# Side-chain replacements in a minibinder against a Sphingobacterium protein

The target is the secretion system C-terminal sorting domain-containing protein from Sphingobacterium.

Target sequence: MASSFPFSSTTHQYRISSVSKIDPIKDEKIITNVKVFYNPVAEQITMTFKLSKQNNVTIKVMDALGNEVLNLMNGSLEAGIQSLSFEANGKVTTGVYFVRVSSNAETVVKRISVR

Starting binder sequence: SWEEDIKIFKEQAAKALAEFSKEALKAAKEDGSEEAYQEALRQIEVRMRMQKIMLEILESDEGEDFRVKDDGIFSEAN

The two are predicted to dock like this:
């Protein structure tokens, strides 16, 4: 009510959008279009992805138990398309590994084959 | 090939889980406490859940961003 319900303190236009903090707006993806591959000639892990906004990004490689075998990055990246290459430095053997890309509570996992 | 990757993973995963489980239970037996045993069981269960997720990733379309909602499984401390 206009007189009994001061508009200045309220999200009453209507809290449907603030309920969306738990819902669609919170579900907007910071990390999209992730592509990862292993270059055996260069012994590098190469990846691209898009960030919707500047944020801190953590990138790690995991083995079949989920153990971290490489910590590729933990740092801030600008919004936009990212193109990154990392040395594996002989720390992975032949097999299937998983690359985890995280920002805030959002995590995307991709596989790579080391051959 | 994609089929070869699935085969390799399944072999890697089974061997790794068996070795991990054996070592975790051995350490808990050497400790002798119920708490150590329950922690070993918890860690084995966490690894089993991780491997199920990893298999789902391998069986999904290559173009998909496979997203994990429970970051606790893949946390930095883990």
């Amino acid at each position: 009510m206009a007189s009994s319900f001061p508009f200045s303190s309220t999200t009453h236009q209507y809290r449907i959008s603030s309920v969306s903090k738990i819902d669609p707006i919170k579900d907007e993806k910071i990390i999209t279009n992730v592509k990862v591959f292993y270059n055996p000639v260069a012994e590098q892990i190469t990846m691209t992805f898009k960030l919707s906004k500047q944020n801190n990004v953590t990138i790690k490689v995991m083995d079949a138990l989920g153990n971290e075998v490489l910590n590729l990055m933990n740092g801030s990246l600008e919004a936009g398309i990212q193109s990154l290459s990392f040395e594996a430095n002989g720390k992975v053997t032949t097999g299937v590994y998983f690359v985890r890309v995280s920002s805030n509570a959002e995590t995307v996992v991709k596989r790579i084959s080391v051959r | 090939s994609w089929e070869e990757d699935i085969k390799i993973f399944k072999e890697q995963a089974a061997k790794a889980l068996a070795e991990f489980s054996k070592e975790a239970l051995k350490a808990a037996k050497e400790d002798g406490s119920e708490e150590a045993y329950q922690e070993a069981l918890r860690q084995i269960e966490v690894r089993m859940r991780m491997q199920k997720i990893m298999l789902e990733i391998l069986e999904s379309d290559e173009g998909e961003d496979f997203r994990v909602k429970d970051d606790g499984i893949f946390s930095e401390a883990n």

All structures and binding outcomes here are computed predictions, with no experimental measurement behind them.

## Mutant 1: p.Arg47Glu

The predicted consequence of p.Arg47Glu for complex formation is a large loss. In the starting design, Arg47 on binder helix 2 rests against target Leu65. Glutamate shortens the side chain and reverses its charge, and the mutant has no reliable modelled placement on the target. Arginine's reach or charge may therefore matter here. The starting design remains the running best.

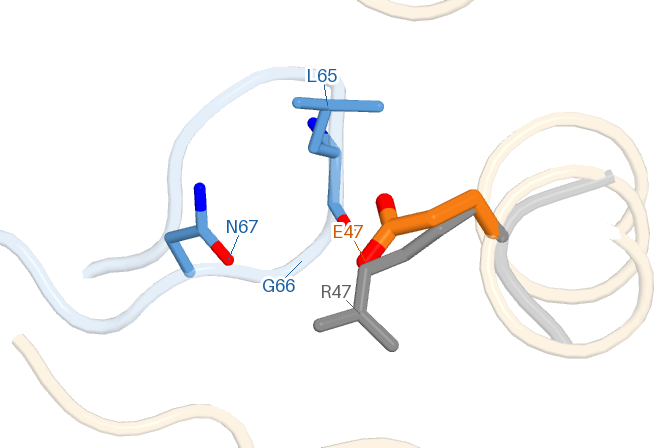
p.Arg47Glu overlaid on the earlier pose, with the old side chain in gray, the new one in orange, and target Leu65, Gly66 and Asn67 in blue. Here and below, any dashes link polar atoms that lie close in one sampled model; a bond that most other predictions lack is treated as absent in the text.

## Mutant 2: p.Arg47Trp

In the p.Arg47Trp mutant, association with the target is predicted to be far weaker than in the running best. Tryptophan offers ample nonpolar surface to target Leu65, yet no convincing complex emerges. A rigid, neutral ring apparently cannot stand in for arginine's flexible chain and charged tip, and the replacement is dropped.

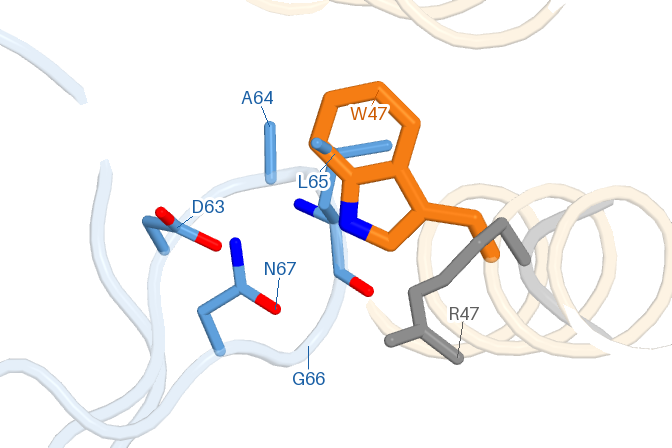
p.Arg47Trp overlaid on the earlier pose, beside target Asp63 through Asn67.

## Mutant 3: p.Phe9Leu/p.Ala13Glu/p.Ala16Glu

For p.Phe9Leu/p.Ala13Glu/p.Ala16Glu, predicted binding is sharply down. All three positions lie on binder helix 1. Phe9 sits against target Ala64, Val96 and Phe98, Ala13 grazes target Ala64, and Ala16 meets target Leu65. The mutant cannot be placed with confidence. Removing an aromatic ring and bringing carboxylates up to a nonpolar surface could each be costly, but their effects cannot be separated. None is kept.

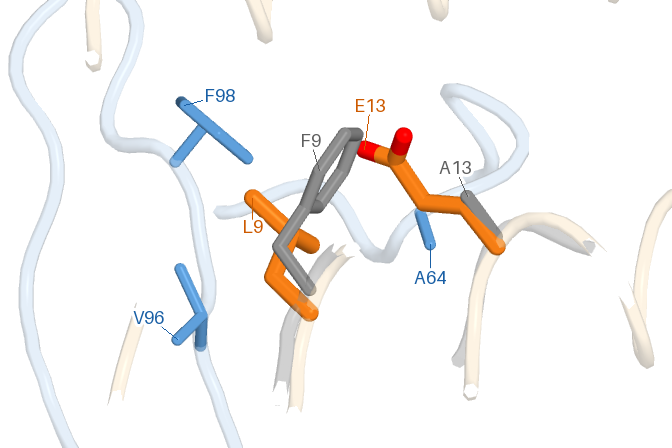
p.Phe9Leu/p.Ala13Glu overlaid on the earlier pose, with target Ala64, Val96 and Phe98.

## Mutant 4: p.Ser75Gln

The replacement p.Ser75Gln makes essentially no difference to predicted complex formation. Ser75 on binder helix 3 only brushes target Arg100, and glutamine finds no lasting partner, as might be expected at the edge of an interface. Binder Met50 gains a contact with target Leu65 without evident benefit, so the running best keeps its serine.

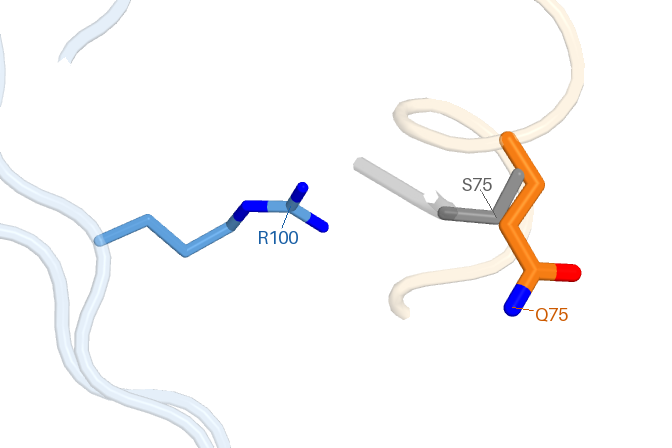
p.Ser75Gln shown with target Arg100.

## Mutant 5: p.Phe9Val/p.Arg47Tyr/p.Ser60Gln

With p.Phe9Val/p.Arg47Tyr/p.Ser60Gln, the modelled interaction is far weaker than in the running best. Valine is much smaller than the binder's Phe9 ring, which spans target Ala64, Val96 and Phe98, and tyrosine replaces the arginine beside target Leu65. Ser60, in a binder loop, has no persistent target contact to lose. The first two replacements are thus the likelier causes, although there is no trustworthy structure in which to check this. The set is discarded.

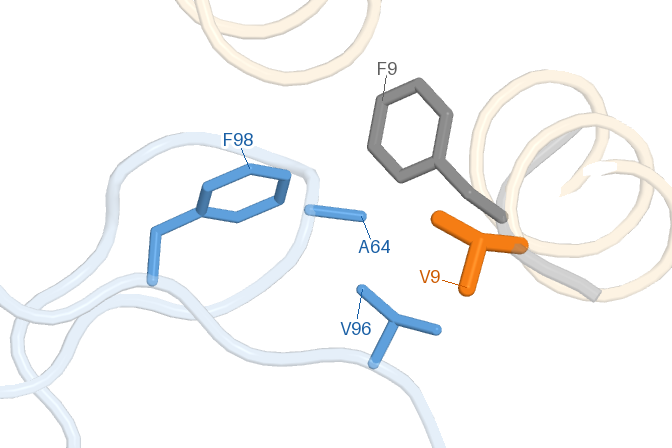
p.Phe9Val overlaid on the earlier pose, with target Ala64, Val96 and Phe98.

## Mutant 6: p.Asp5Trp

For p.Asp5Trp, computed binding is down. Asp5 on binder helix 1 touches target Val96, hydrogen-bonds to target Ser113 and forms a salt bridge with target Arg115. Tryptophan lies against these residues and target Gly95, but makes neither polar interaction. The added packing seems a poor exchange for a well-matched charge, and Asp5 stays.

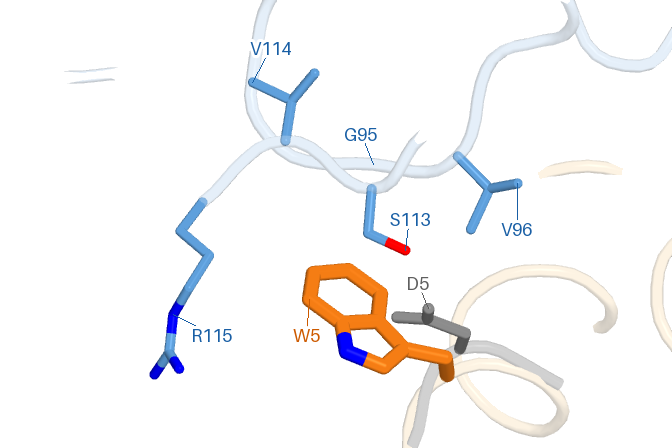
p.Asp5Trp with target Gly95, Val96, Ser113 and Arg115.

## Mutant 7: p.Phe74His

The expected consequence of p.Phe74His for complex formation is a loss. Phe74 on binder helix 3 lies against target Met62 and Arg100, whereas the smaller, more polar histidine only skims target Arg15. The binder shifts: its Gln43, Val46 and Arg47 now meet target Ile16, and its Asp71 loses a hydrogen bond to target Thr107. This suggests that the phenyl ring helps seat helix 3, and it is retained.

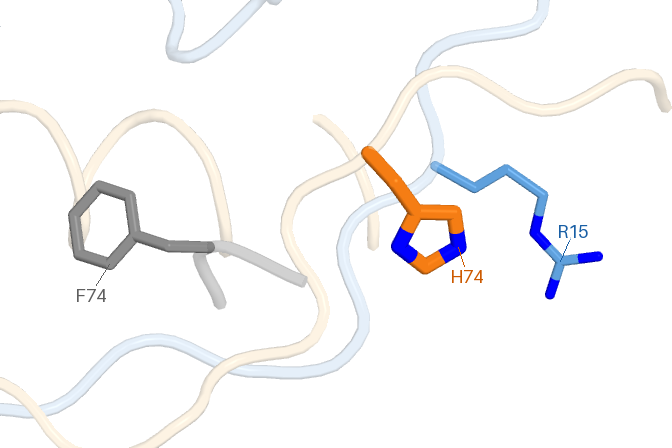
p.Phe74His with target Arg15, the earlier binder overlaid on the new pose.

## Mutant 8: p.Arg47Tyr

In the p.Arg47Tyr mutant, predicted association is far weaker than in the running best. No dependable complex is modelled, so this replacement alone is enough to produce a loss like that of mutant 5. An acid and two aromatic residues have now all fared badly beside target Leu65. The binder plausibly needs arginine's combination of length, flexibility and positive charge, although its packing contact alone does not explain such sensitivity. Arg47 stays.

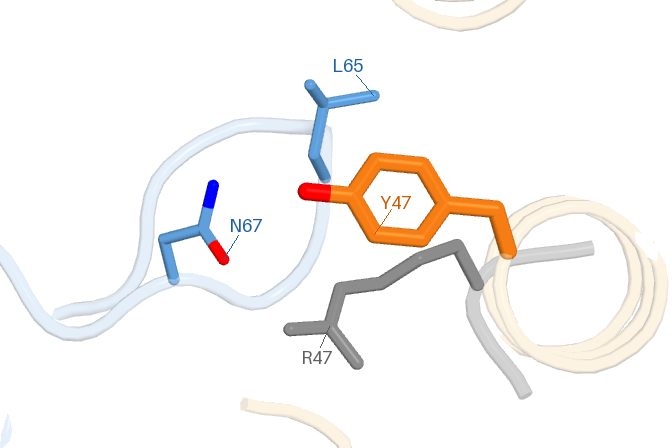
p.Arg47Tyr beside target Leu65 and Asn67.

## Mutant 9: p.Glu4Asp/p.Phe20Asn/p.Glu62Asp

For p.Glu4Asp/p.Phe20Asn/p.Glu62Asp, modelled binding is down. On binder helix 1, Glu4 just reaches target Arg115 and Phe20 covers target Leu65. In the binder loop, Glu62 makes a backbone hydrogen bond to target Lys110 and a salt bridge with target Arg111. None of the smaller replacements holds a stable target contact.

Binder Trp2 and Leu58 gain interactions with target Arg111, but binder Arg47 and Met54 let go of target Leu65 and Met62, respectively. Lost reach and lost nonpolar surface may both contribute, and no single replacement can be blamed. All are dropped.

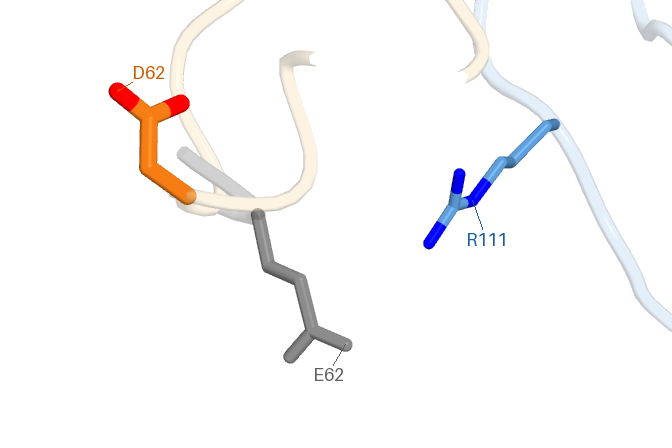
p.Glu62Asp shown with target Arg111.

## Mutant 10: p.Gln12Leu

The replacement p.Gln12Leu brings a loss in predicted complex formation. Gln12 on binder helix 1 lies over target Gly95 and hydrogen-bonds to the backbone of target Val96. The leucine side chain cannot form that bond and settles against nothing else on the target. Even beside a nonpolar side chain, exposed backbone appears to call for a polar partner. Gln12 is retained.

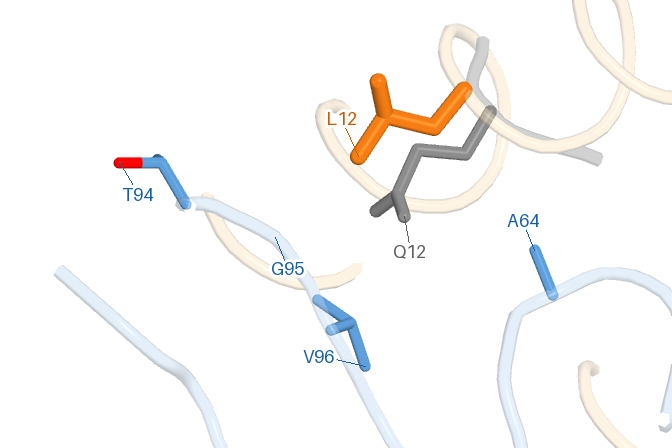
p.Gln12Leu with target Ala64, Thr94, Gly95 and Val96.

## Mutant 11: p.Ile57Val

In the p.Ile57Val mutant, the computed interaction is far stronger than in the running best. Ile57 on binder helix 2 contacts Phe98 and Val109 on the target's strands. Valine, one carbon smaller, preserves these contacts and also meets target Lys110. A smaller branched side chain may let the helix settle more closely, though the modest change in contacts does not fully account for so large a gain. This mutant becomes the running best.

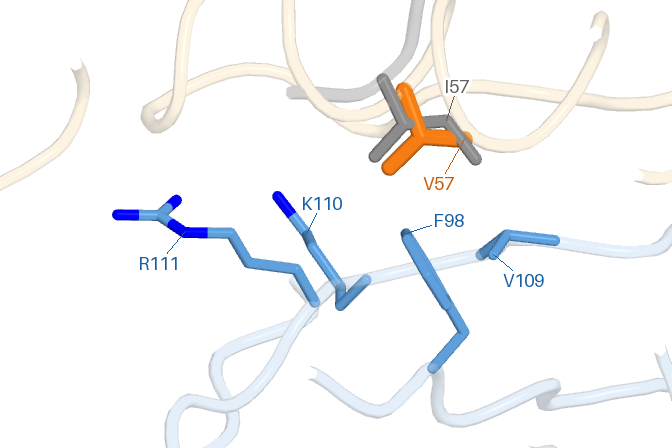
p.Ile57Val with target Phe98, Val109, Lys110 and Arg111.

## Mutant 12: p.Asp65Tyr

For p.Asp65Tyr, predicted binding is steeply down. Asp65 in the binder loop nestles among target Thr32, Val34 and Val108 and hydrogen-bonds to the backbone of target Asn33 and Val34. Tyrosine gives up the Thr32 contact and the Val34 bond. Backbone hydrogen bonds from binder Glu62 and Glu64 to target Lys110 also vanish, as does a bond that binder Arg47 makes to the target's Leu65 backbone in the running best. The compact carboxylate probably helps position the loop, and it stays.

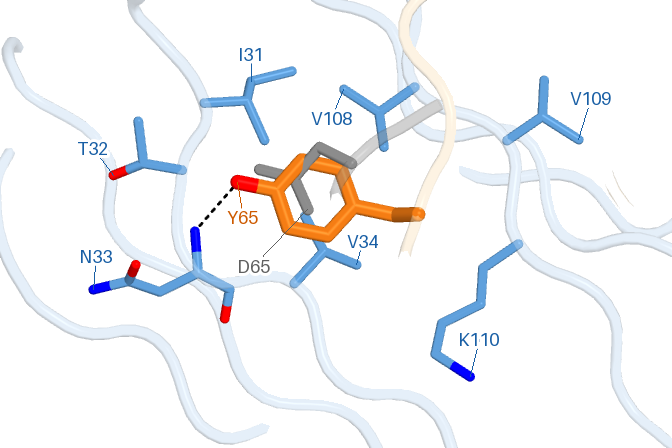
p.Asp65Tyr among target Ile31 through Val34 and Val108 through Lys110.

## Mutant 13: p.Phe9Tyr/p.Arg67Gln/p.Asp70Ser

The modelled consequence of p.Phe9Tyr/p.Arg67Gln/p.Asp70Ser for complex formation is a loss. Binder Tyr9 adds a hydrogen bond to the backbone of target Ala64 but leaves target Val96. In the binder loop, Arg67 lies along target Lys29 and Val108, bonds to the backbone of target Ile31 and forms a salt bridge with target Glu106. Glutamine removes the like-charge pairing with Lys29 but engages only Glu106. Binder Ser70 lacks aspartate's faint contact with target Thr107.

Binder Asp5, Arg47 and Gln51 lose polar interactions as well. With changes so widespread, the cause cannot be assigned to one replacement, and none is carried forward.

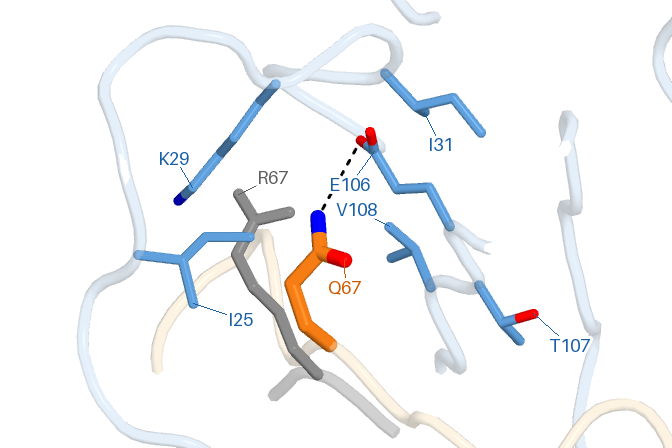
p.Arg67Gln with target Lys29, Ile31, Glu106 and Val108, the earlier binder overlaid on the new pose.

## Mutant 14: p.Asp65Ala

In the p.Asp65Ala mutant, association is expected to be far weaker than in the running best. Alanine touches target Val34, Val108 and Lys110, but the hydrogen bonds to the target backbone at Asn33 and Val34 are gone. Elsewhere, new packing around target Leu65 comes with the loss of hydrogen bonds from binder Arg47 and Gln51, and binder Phe9 leaves target Val96. Since a small residue suffers as a large one does, missing carboxylate chemistry is a better explanation than crowding alone. Asp65 is kept.

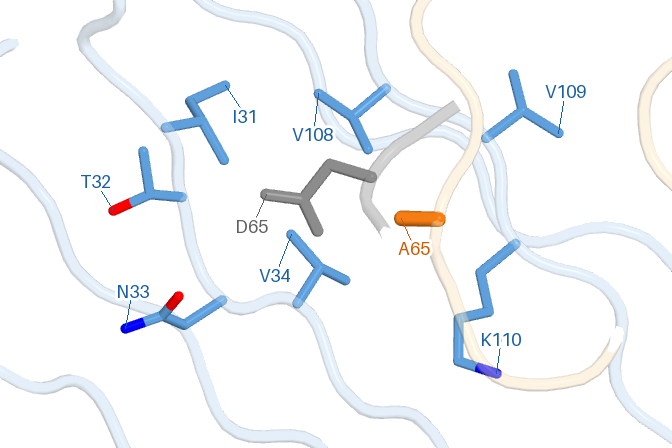
p.Asp65Ala with target Thr32, Asn33, Val34, Val108 and Lys110.

## Mutant 15: p.Ala77Leu

For p.Ala77Leu, computed binding is up. Ala77, near the binder's C terminus, has no consistent partner, whereas leucine reaches target Gly66. Glycine leaves its backbone accessible, which may suit a longer nonpolar neighbor. Binder Met50 loses its packing against that glycine, while binder Leu17 gains target Leu65 and binder Phe74 gains target Thr107. Leu77 joins Val57 in the running best.

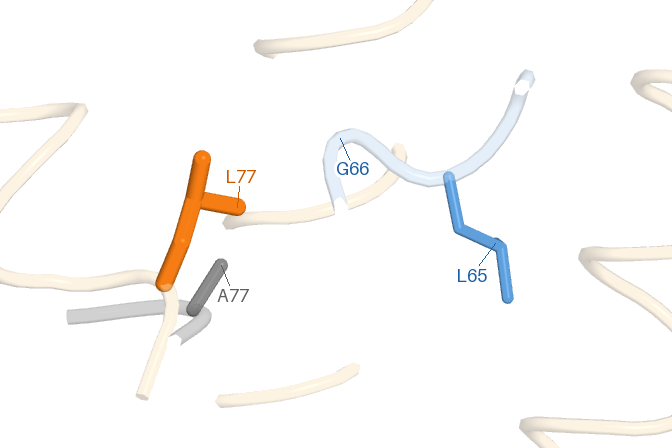
p.Ala77Leu beside target Leu65 and Gly66.

## Mutant 16: p.Trp2Lys/p.Met50Val/p.Met54Phe

The predicted consequence of p.Trp2Lys/p.Met50Val/p.Met54Phe for complex formation is a gain. On binder helix 2, Phe54 keeps methionine's contacts with target Met62, Ala64 and Phe98 and extends to target Gly66. Binder positions 2 and 50 remain marginal, near target Arg111 and Gly66, respectively. Packing against target Thr107 passes from binder Phe74 to Asp71. A broad, rigid ring may fill the nonpolar patch better than methionine, but no mutant isolates that effect. All three replacements enter the running best.

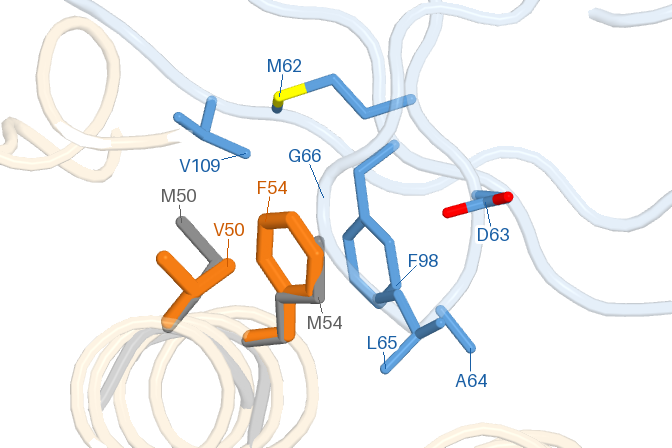
p.Met50Val/p.Met54Phe with target Met62, Ala64, Leu65, Gly66 and Phe98.

## Mutant 17: p.Ala16Trp/p.Val50Thr/p.Asp65His

With p.Ala16Trp/p.Val50Thr/p.Asp65His, the modelled interaction is far weaker than in the running best. Binder Trp16 meets target Asp63 and Ala64 in place of Leu65, and binder Thr50 only grazes target Gly66. Binder His65 still bonds to the backbone of target Val34, but loses the bond to target Asn33 and the packing against target Thr32 and Val108.

Although binder Phe74 gains contacts, binder Gln12 loses its packing and binder Glu62 its backbone bond to target Lys110. Mutants 12 and 14 make the removal of Asp65 a likely contributor, without clearing the other replacements. The set is dropped.

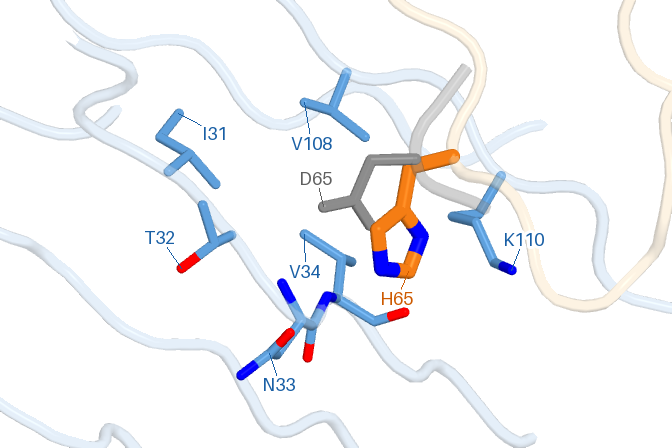
p.Asp65His with target Thr32, Asn33, Val34, Val108 and Lys110.

## The final design

The overall best is mutant 16, which carries p.Trp2Lys/p.Met50Val/p.Met54Phe/p.Ile57Val/p.Ala77Leu. Its interface is modelled with confidence, and its predicted binding is far stronger than that of the starting design.

Final binder sequence: SKEEDIKIFKEQAAKALAEFSKEALKAAKEDGSEEAYQEALRQIEVRMRVQKIFLEVLESDEGEDFRVKDDGIFSELN

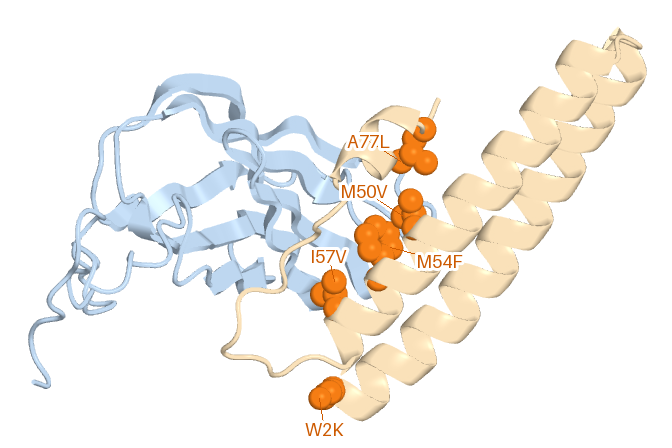
The final complex, with the target in pale blue, the binder in pale orange and the side chains that differ from the start as orange spheres.

## What the target asks of a binder

The predictions favor closely fitted nonpolar side chains over target Met62, Ala64, Leu65, Gly66, Val96, Phe98 and Val109. The binder supplies phenylalanines at 9, 20, 54 and 74, valine in preference to isoleucine at 57, and leucine at 77. Of these positions, only 57, 74 and 77 are tested singly.

Around that patch, the predictions favor specific polar partners. Binder Asp5 pairs with target Ser113 and Arg115, while binder Gln12, Arg47 and Asp65 hydrogen-bond to the target backbone. Binder Phe66 and Val68 pair backbone to backbone with target Val109 and Thr107. Binder Glu62 and Arg67 add salt bridges to target Arg111 and Glu106, though evidence for their value comes only from combined replacements.

The changes to avoid most, on these predictions, are replacing binder Arg47 with an acidic or aromatic residue and removing the Asp65 carboxylate. Trading the polar bonds of binder Asp5 or Gln12 for hydrophobic surface is also disfavored, as is putting a smaller, polar ring in place of Phe74.